The starting design is a 112-residue nanobody directed at an SRPBCC family protein from Streptomycetaceae. Every structure and binding outcome here comes from prediction, and none has been measured.

Target: MTSSRHTLTRSVVLPAAPADVWSAIGDFHGLGDWHPYVPPSTTDAEDDGIRVFTVEGKVVAREKLLAPVLGVEDHAAYTYTVLDPMLPIADYVATLAVRPHAEGSEVVWSARYESTEEAAAQVEAVFGDGTYGTGLAALQAKFG

Starting design: EVQLVESGGGLVQAGGSLRLSCVASGIGANIDYMAWYRQPPGNERDWVATILFKIKAYADSVKGRFTVSRDNAKNTLYLQMNSLEPEDTATYYCWDYLNKIWGQGTLVTVSS

Backbone model:
């Protein structure tokens, strides 16, 4: 079994100021408020840095906020990890960020992780297109 | 205990279609967080498709030809396979991400 480091990135340019975009997406516990395919989360009872996603009474994801990455001026981001991932991956660390762009803002949703090449293809399709891509498309509809 | 039972496999001519079923049963069964894998003769198991609630994703080799769907009333996951090619010949398995179990598999043979 050969595991190596991989990266995942999706991005969109929005015709809105970074602060306006961050106001909509910057709450770690509010992902479900704007992402069309993510249900509302709850906060873990023992760790307020963990968002817990439940569907029909079953926990389907737990994600832990790593120390917030505070931006400089118009840059803002938060970084988190996925606990007990469903896909065969390890050390998955993701960042949701907003930064200035000539036409407004750029939102970048990215991750690094360890996996086999086969699992990386799953991550590109499931997390990349399925989660990051659909969320960013929803932001484009909202702000565009 | 959760059980997964695949069915719908068989012999089909190239260019044909088949629909596979995976029936989930038992306490804790789910069809919301599932995948299809396939194992060609003499090879390792390859990922085919994933469904995570509203998210559906496919391996590049099957995009546009295969579709995953489900019927909540029947607790059944489906794989619709169109435009089948001899390279699609494999035993097809469903995988339950939540319970971490496999089905028994159903054999698909695509002849030229």
């Amino acid at each position: 079994m050969t595991s190596s480091r991989h990266t995942l990135t999706r991005s969109v340019v929005l015709p809105a100021a970074p602060a306006d975009v961050w106001s909509a997406i910057g709450d770690f516990h509010g992902l479900g408020d704007w992402h069309p395919y993510v249900p509302p989360s709850t906060t873990d009872a023992e760790d307020d840095g963990i968002r817990v996603f439940t569907v029909e009474g079953k926990v389907v994801a737990r994600e832990k906020l790593l120390a917030p990455v505070l931006g400089v001026e118009d840059h803002a981001a938060y970084t988190y990890t996925v606990l007990d991932p469903m896909l065969p991956i390890a050390d998955y660390v993701a960042t949701l960020a907003v930064r200035p762009h000539a036409e407004g803002s750029e939102v970048v949703w990215s991750a690094r992780y360890e996996s086999t090449e086969e699992a990386a293809a799953q991550v590109e399709a499931v997390f990349g297109d399925g989660t990051y891509g659909t969320g960013l498309a929803a932001l484009q509809a909202k702000f565009g | 205990e959760v059980q997964l039972v695949e069915s719908g496999g068989g012999l089909v001519q190239a260019g044909g279609s088949l629909r596979l079923s995976c029936v989930a049963s038992g306490i804790g069964a789910n069809i919301d967080y599932m995948a299809w894998y396939r194992q060609p003769p003499g090879n390792e198991r390859d990922w085919v498709a994933t469904i995570l609630f509203k998210i559906k994703a496919y391996a590049d080799s099957v995009k546009g030809r295969f579709t995953v769907s489900r019927d909540n009333a029947k607790n059944t996951l489906y794989l619709q396979m169109n435009s089948l090619e001899p390279e699609d010949t494999a035993t097809y398995y469903c995988w339950d991400y939540l319970n971490k179990i496999w089905g028994q598999g159903t054999l698909v043979t695509v002849s030229s």

Numbering is sequential along each chain, with no antibody scheme applied. The binder's CDR2 and framework W47 lie against a helical stretch of the target around A125 and V126, and CDR2 also reaches target Y37 and V55. CDR1 sits by target E56 and K58, while binder Y33 joins Y97 and L98 of CDR3 over a hydrophobic patch of target V55, V60, M86 and L87.

## Design 1: positions 57 and 98

A to G at position 57 removes a methyl resting on target A125 and V126, and L to Y at position 98 replaces a leucine against V60 and M86. With this pair, the binder ends up predicted to bind about as well as before. G57 only grazes the helix and Y98 shifts to target K58. Gains and losses elsewhere may cancel, and the start remains the working design.

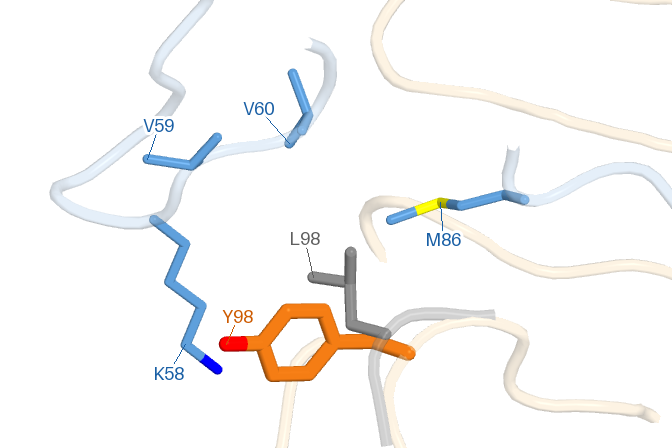
L to Y at position 98, with the old side chain gray, the new one orange, and target K58, V60 and M86 blue. Throughout, dashed lines are the polar contacts of just the one model drawn; a bond that most other predictions lack is treated as absent in the text.

## Design 2: position 54

K to W at position 54 replaces a CDR2 lysine lying against target Y37. This variant's predicted affinity is far lower than the working design's. No reliable placement emerges, so contacts cannot explain the loss, though a rigid indole may not fit where a flexible chain does.

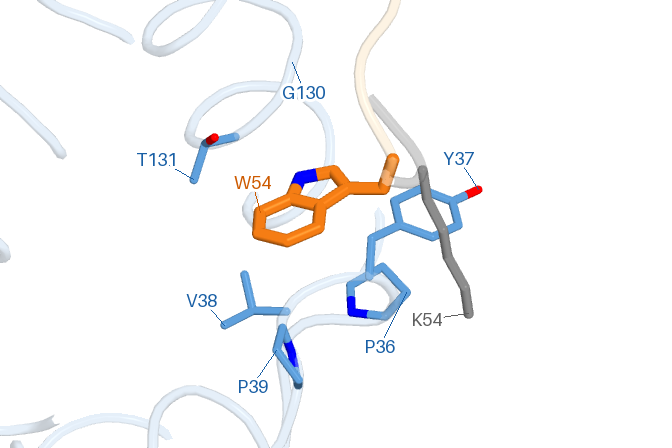
K to W at position 54, beside target Y37 and P39.

## Design 3: position 28

G to E at position 28 adds a side chain where CDR1 makes a backbone hydrogen bond to target K58. The computed affinity roughly equals that of the working design, which stays. E28 keeps the bond and adds a salt bridge to K58, but binder A29 loses its own backbone bond there, perhaps an even trade.

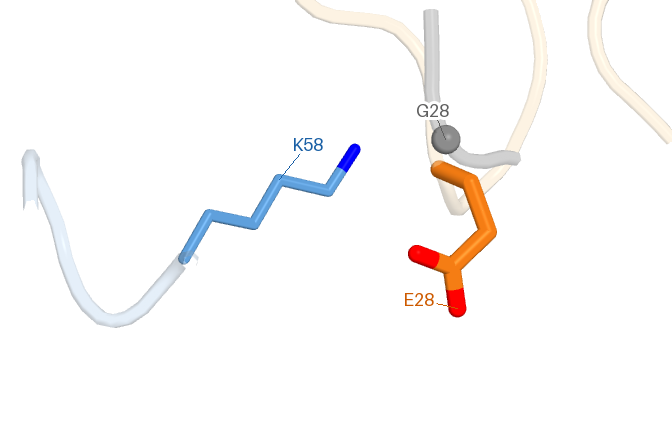
G to E at position 28, beside target K58.

## Design 4: position 98

L to Q at position 98 puts an amide in place of the leucine on target V60 and M86. If this replacement is made, binding is expected to be poorer. Q98 merely brushes the patch, and binder A29 loses its bond to target K58. A polar tip is probably a poor substitute on this greasy surface.

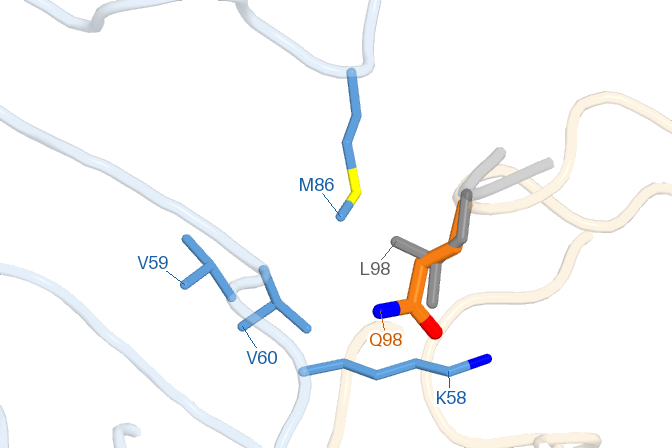
L to Q at position 98, near target K58, V60 and M86.

## Design 5: positions 56 and 57

K to T at position 56 replaces a lysine with no lasting target contact, and A to G at position 57 trims the alanine on target A125 and V126. Predicted affinity increases, and this becomes the working design. T56 skims target A125 and G130, and G57 skims A125 and V126, which hardly explains the gain. The loop may settle more easily against the helix, but neither replacement can be credited alone.

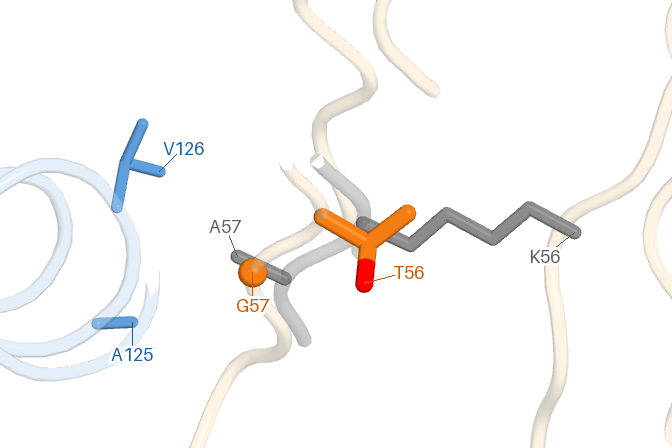
A to G at position 57 and K to T at position 56, by target A125 and V126.

## Design 6: positions 57, 58 and 97

G to T at position 57 and Y to H at position 58 alter residues in light contact with target A125, while Y to H at position 97 replaces the ring on M86 and L87. As for this trio, modelled binding ends up far worse. The binder finds no dependable pose, and the cause cannot be assigned to one replacement.

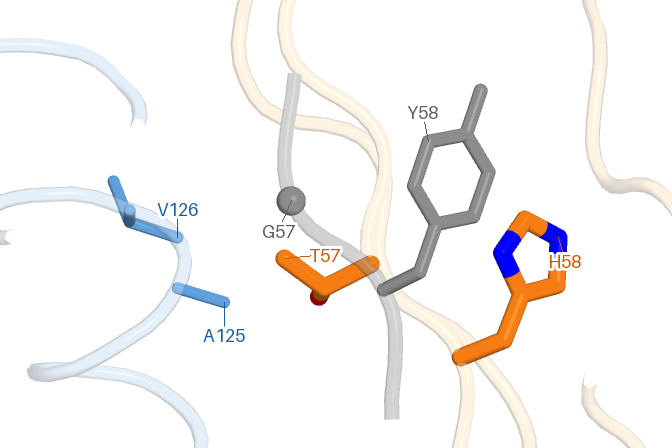
G to T at position 57 and Y to H at position 58, by target A125 and V126.

## Design 7: position 57

G to E at position 57 changes only the glycine that skims target A125 and V126. In the prediction, affinity is far lower than the working design's. E57 presses on both, reaches target D129 and G130, and hydrogen bonds to the G130 backbone. Despite the added contact, repulsion from D129 and crowding at the helix probably cost more.

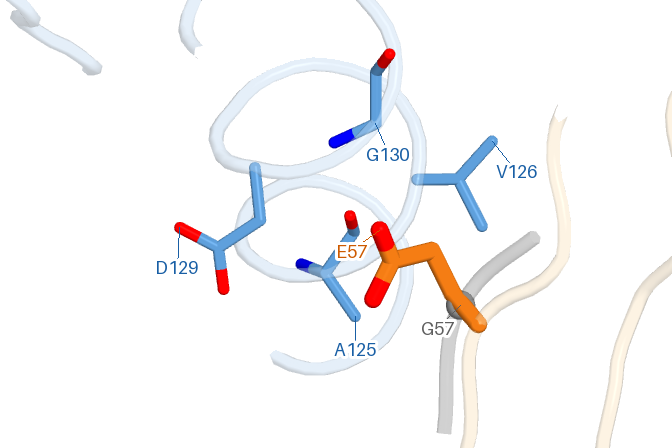
G to E at position 57, with target A125, V126, D129 and G130.

## Design 8: positions 33, 52 and 54

Y to L at position 33 replaces the ring on target V55, V60 and M86. It comes with L to Y at position 52, on target V126, and K to R at position 54, on target Y37. The predicted affinity they confer trails the working design's. L33 lets go of V55, Y52 adds M86, and R54 keeps the lysine's partner. With further contacts gained elsewhere, the interface offers no clear explanation.

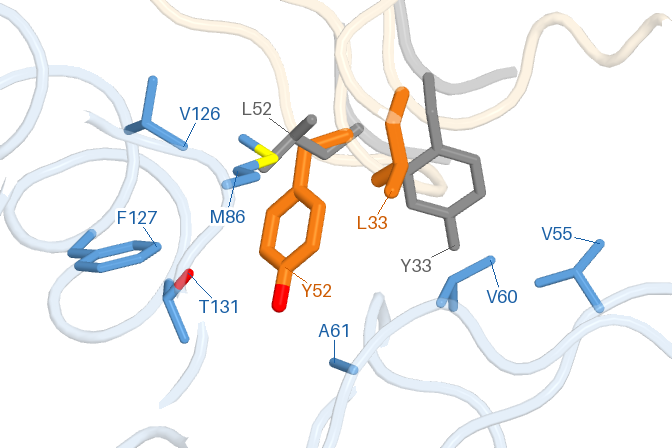
Y to L at position 33 and L to Y at position 52, among target V55, V60, M86 and V126.

## Design 9: position 52

L to P at position 52 replaces the CDR2 leucine resting on target V126. If it is made, binding is expected to be far poorer. No trustworthy complex forms in the model. Proline restricts the backbone and lacks an amide hydrogen, so it may distort CDR2.

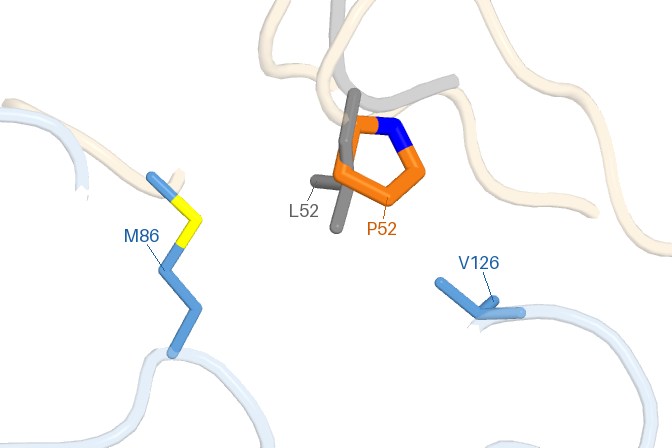
L to P at position 52, near target M86 and V126.

## Design 10: position 32

D to Y at position 32 replaces a CDR1 aspartate close to target E56. Computed affinity increases greatly, and this becomes the working design. Y32 lies against target V55 and E56 and hydrogen bonds to E56, while binder Y33 gives up V55 and L98 gains contact with V60. The likely benefit is that a repulsion between acids gives way to both packing and a polar bond.

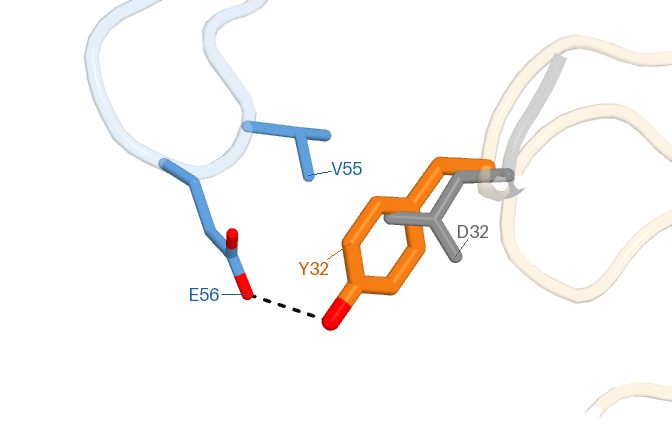
D to Y at position 32, beside target V55 and E56.

## Design 11: positions 28, 33 and 53

G to T at position 28 changes the residue bonded to target K58. Y to M at position 33 replaces the ring on V60 and M86, and F to W at position 53 enlarges the one on P39 and V55. With these, the binder ends up predicted to bind better, and all three enter the working design. Each keeps its predecessor's partners, so a closer fit is plausible, but the contacts do not show which replacement matters.

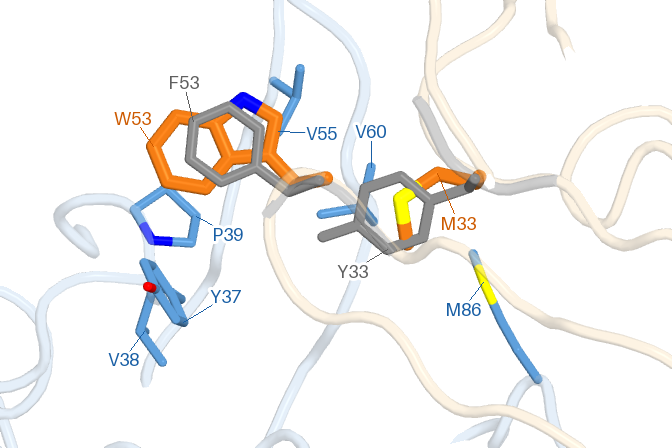
F to W at position 53 and Y to M at position 33, with target P39, V55, V60 and M86.

## Design 12: position 57

G to H at position 57 puts a ring where glycine lightly meets target A125 and V126. This variant's modelled affinity is far lower than the working design's. H57 lies on the helix and bonds to the A125 backbone, but binder I55 loses target G130 and T131, and binder K63 loses a salt bridge to D129. The added bulk seems to lever its neighbours away.

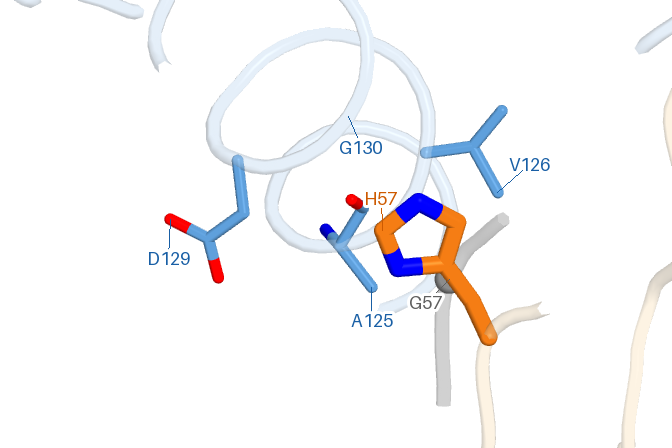
G to H at position 57, with target A125, V126, D129 and G130.

## Design 13: positions 29, 57 and 58

A to E at position 29 changes a residue grazing target K58, while G to L at position 57 and Y to S at position 58 change two grazing the helix at A125. The resulting predicted affinity trails the working design's by a wide margin. There is no reliable pose to inspect, though bulk at position 57 is a reasonable suspect.

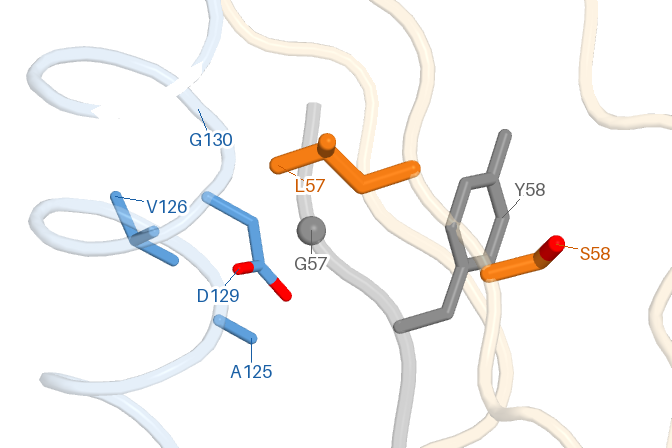
G to L at position 57 and Y to S at position 58, by target A125, V126 and D129.

## Design 14: positions 57 and 97

G to V at position 57 adds a branched side chain beside target A125 and V126, and Y to N at position 97 removes the ring on M86 and L87. If both are made, binding is expected to be far poorer. The binder cannot be placed with confidence, and either crowding or lost hydrophobic contact could contribute.

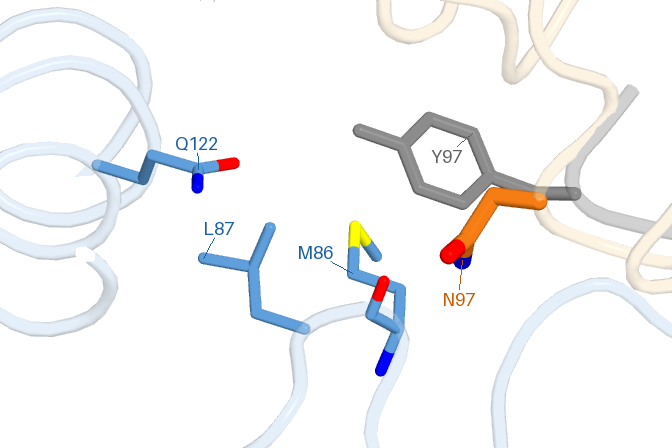
Y to N at position 97, near target M86, L87 and Q122.

## Design 15: position 28

T to Y at position 28 enlarges the residue making a backbone bond to target K58. Predicted affinity is roughly maintained, and the working design keeps threonine. Y28 makes the same bond, suggesting that the side chain matters little here.

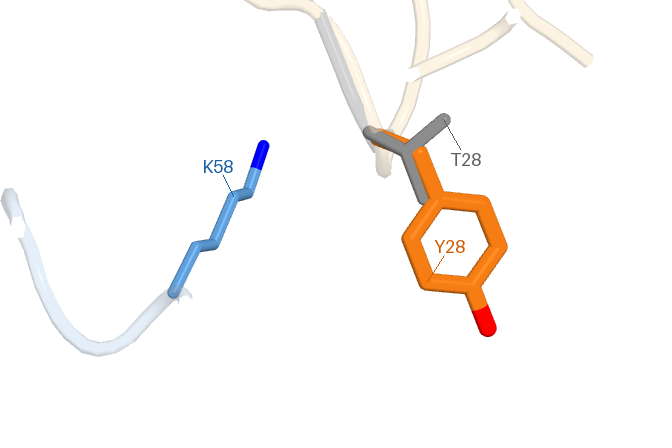
T to Y at position 28, beside target K58.

## Design 16: positions 28, 58 and 97

This design combines T to S at position 28, bonded to target K58, Y to W at position 58, brushing target A125, and Y to H at position 97, on M86 and L87. As for these, the binder ends up predicted to bind worse. S28 loses the bond, W58 stays peripheral, H97 keeps only M86, and binder W47 leaves target V126. Several small losses may add up.

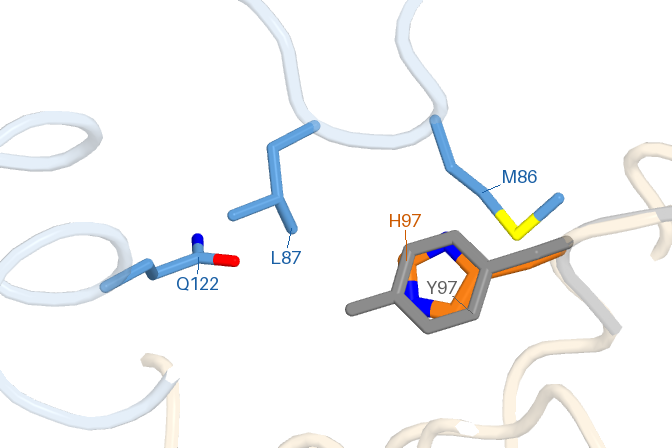
Y to H at position 97, near target M86, L87 and Q122.

## Design 17: positions 57 and 98

G to N at position 57 adds an amide beside target A125 and V126, and L to N at position 98 replaces the leucine on V60 and M86. Computed affinity is far lower than the working design's. N57 bonds to the A125 backbone, but binder L52, I55 and K63 lose target V126, T131 and D129 respectively, and N98 only grazes V59. Crowding and lost packing probably both contribute.

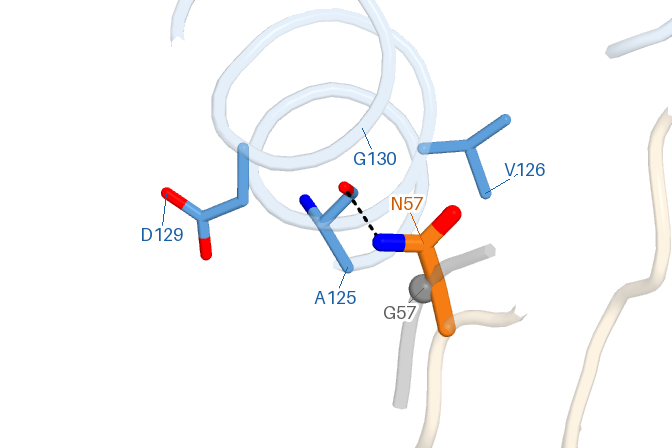
G to N at position 57, with target A125, V126, D129 and G130.

## What the target wants

The best overall is design 11, predicted to bind far better than the start. It carries T28, Y32, M33, W53, T56 and G57.

Final design: EVQLVESGGGLVQAGGSLRLSCVASGITANIYMMAWYRQPPGNERDWVATILWKITGYADSVKGRFTVSRDNAKNTLYLQMNSLEPEDTATYYCWDYLNKIWGQGTLVTVSS

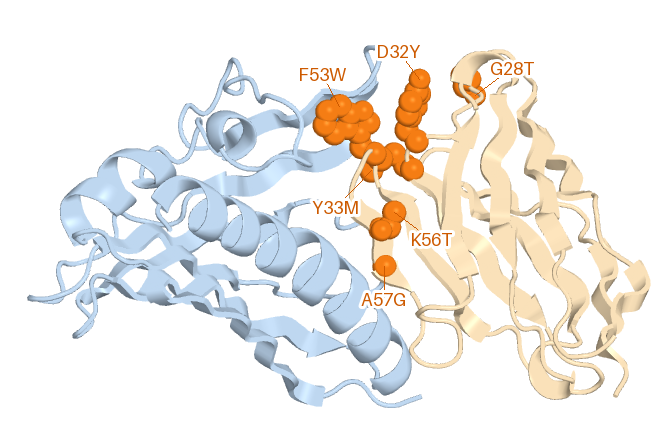
The final complex, with the target pale blue, the binder pale orange, and side chains that differ from the start as orange spheres.

The predictions favor hydrophobic cover for target V60, M86 and L87, supplied by binder M33, Y97 and L98, and for target P39 and V55, supplied by W53. The clearest single gain is tyrosine in place of an acid at binder position 32, facing target V55 and E56. Position 28 holds target K58 through a backbone bond and accepts varied side chains.

Along the helix, the favored binder sets W47, T50, L52 and I55 against target V126 and pairs K63 with D129, while a flexible K54 rests on target Y37 nearby. Position 57 should stay tiny, with glycine beside T56 the best arrangement seen. Every design with a residue larger than alanine there is predicted to bind far worse, even when it adds a hydrogen bond. The predictions also argue against proline at 52, tryptophan at 54 and a polar amide at 98, and, less certainly because it is never changed alone, against shrinking Y97.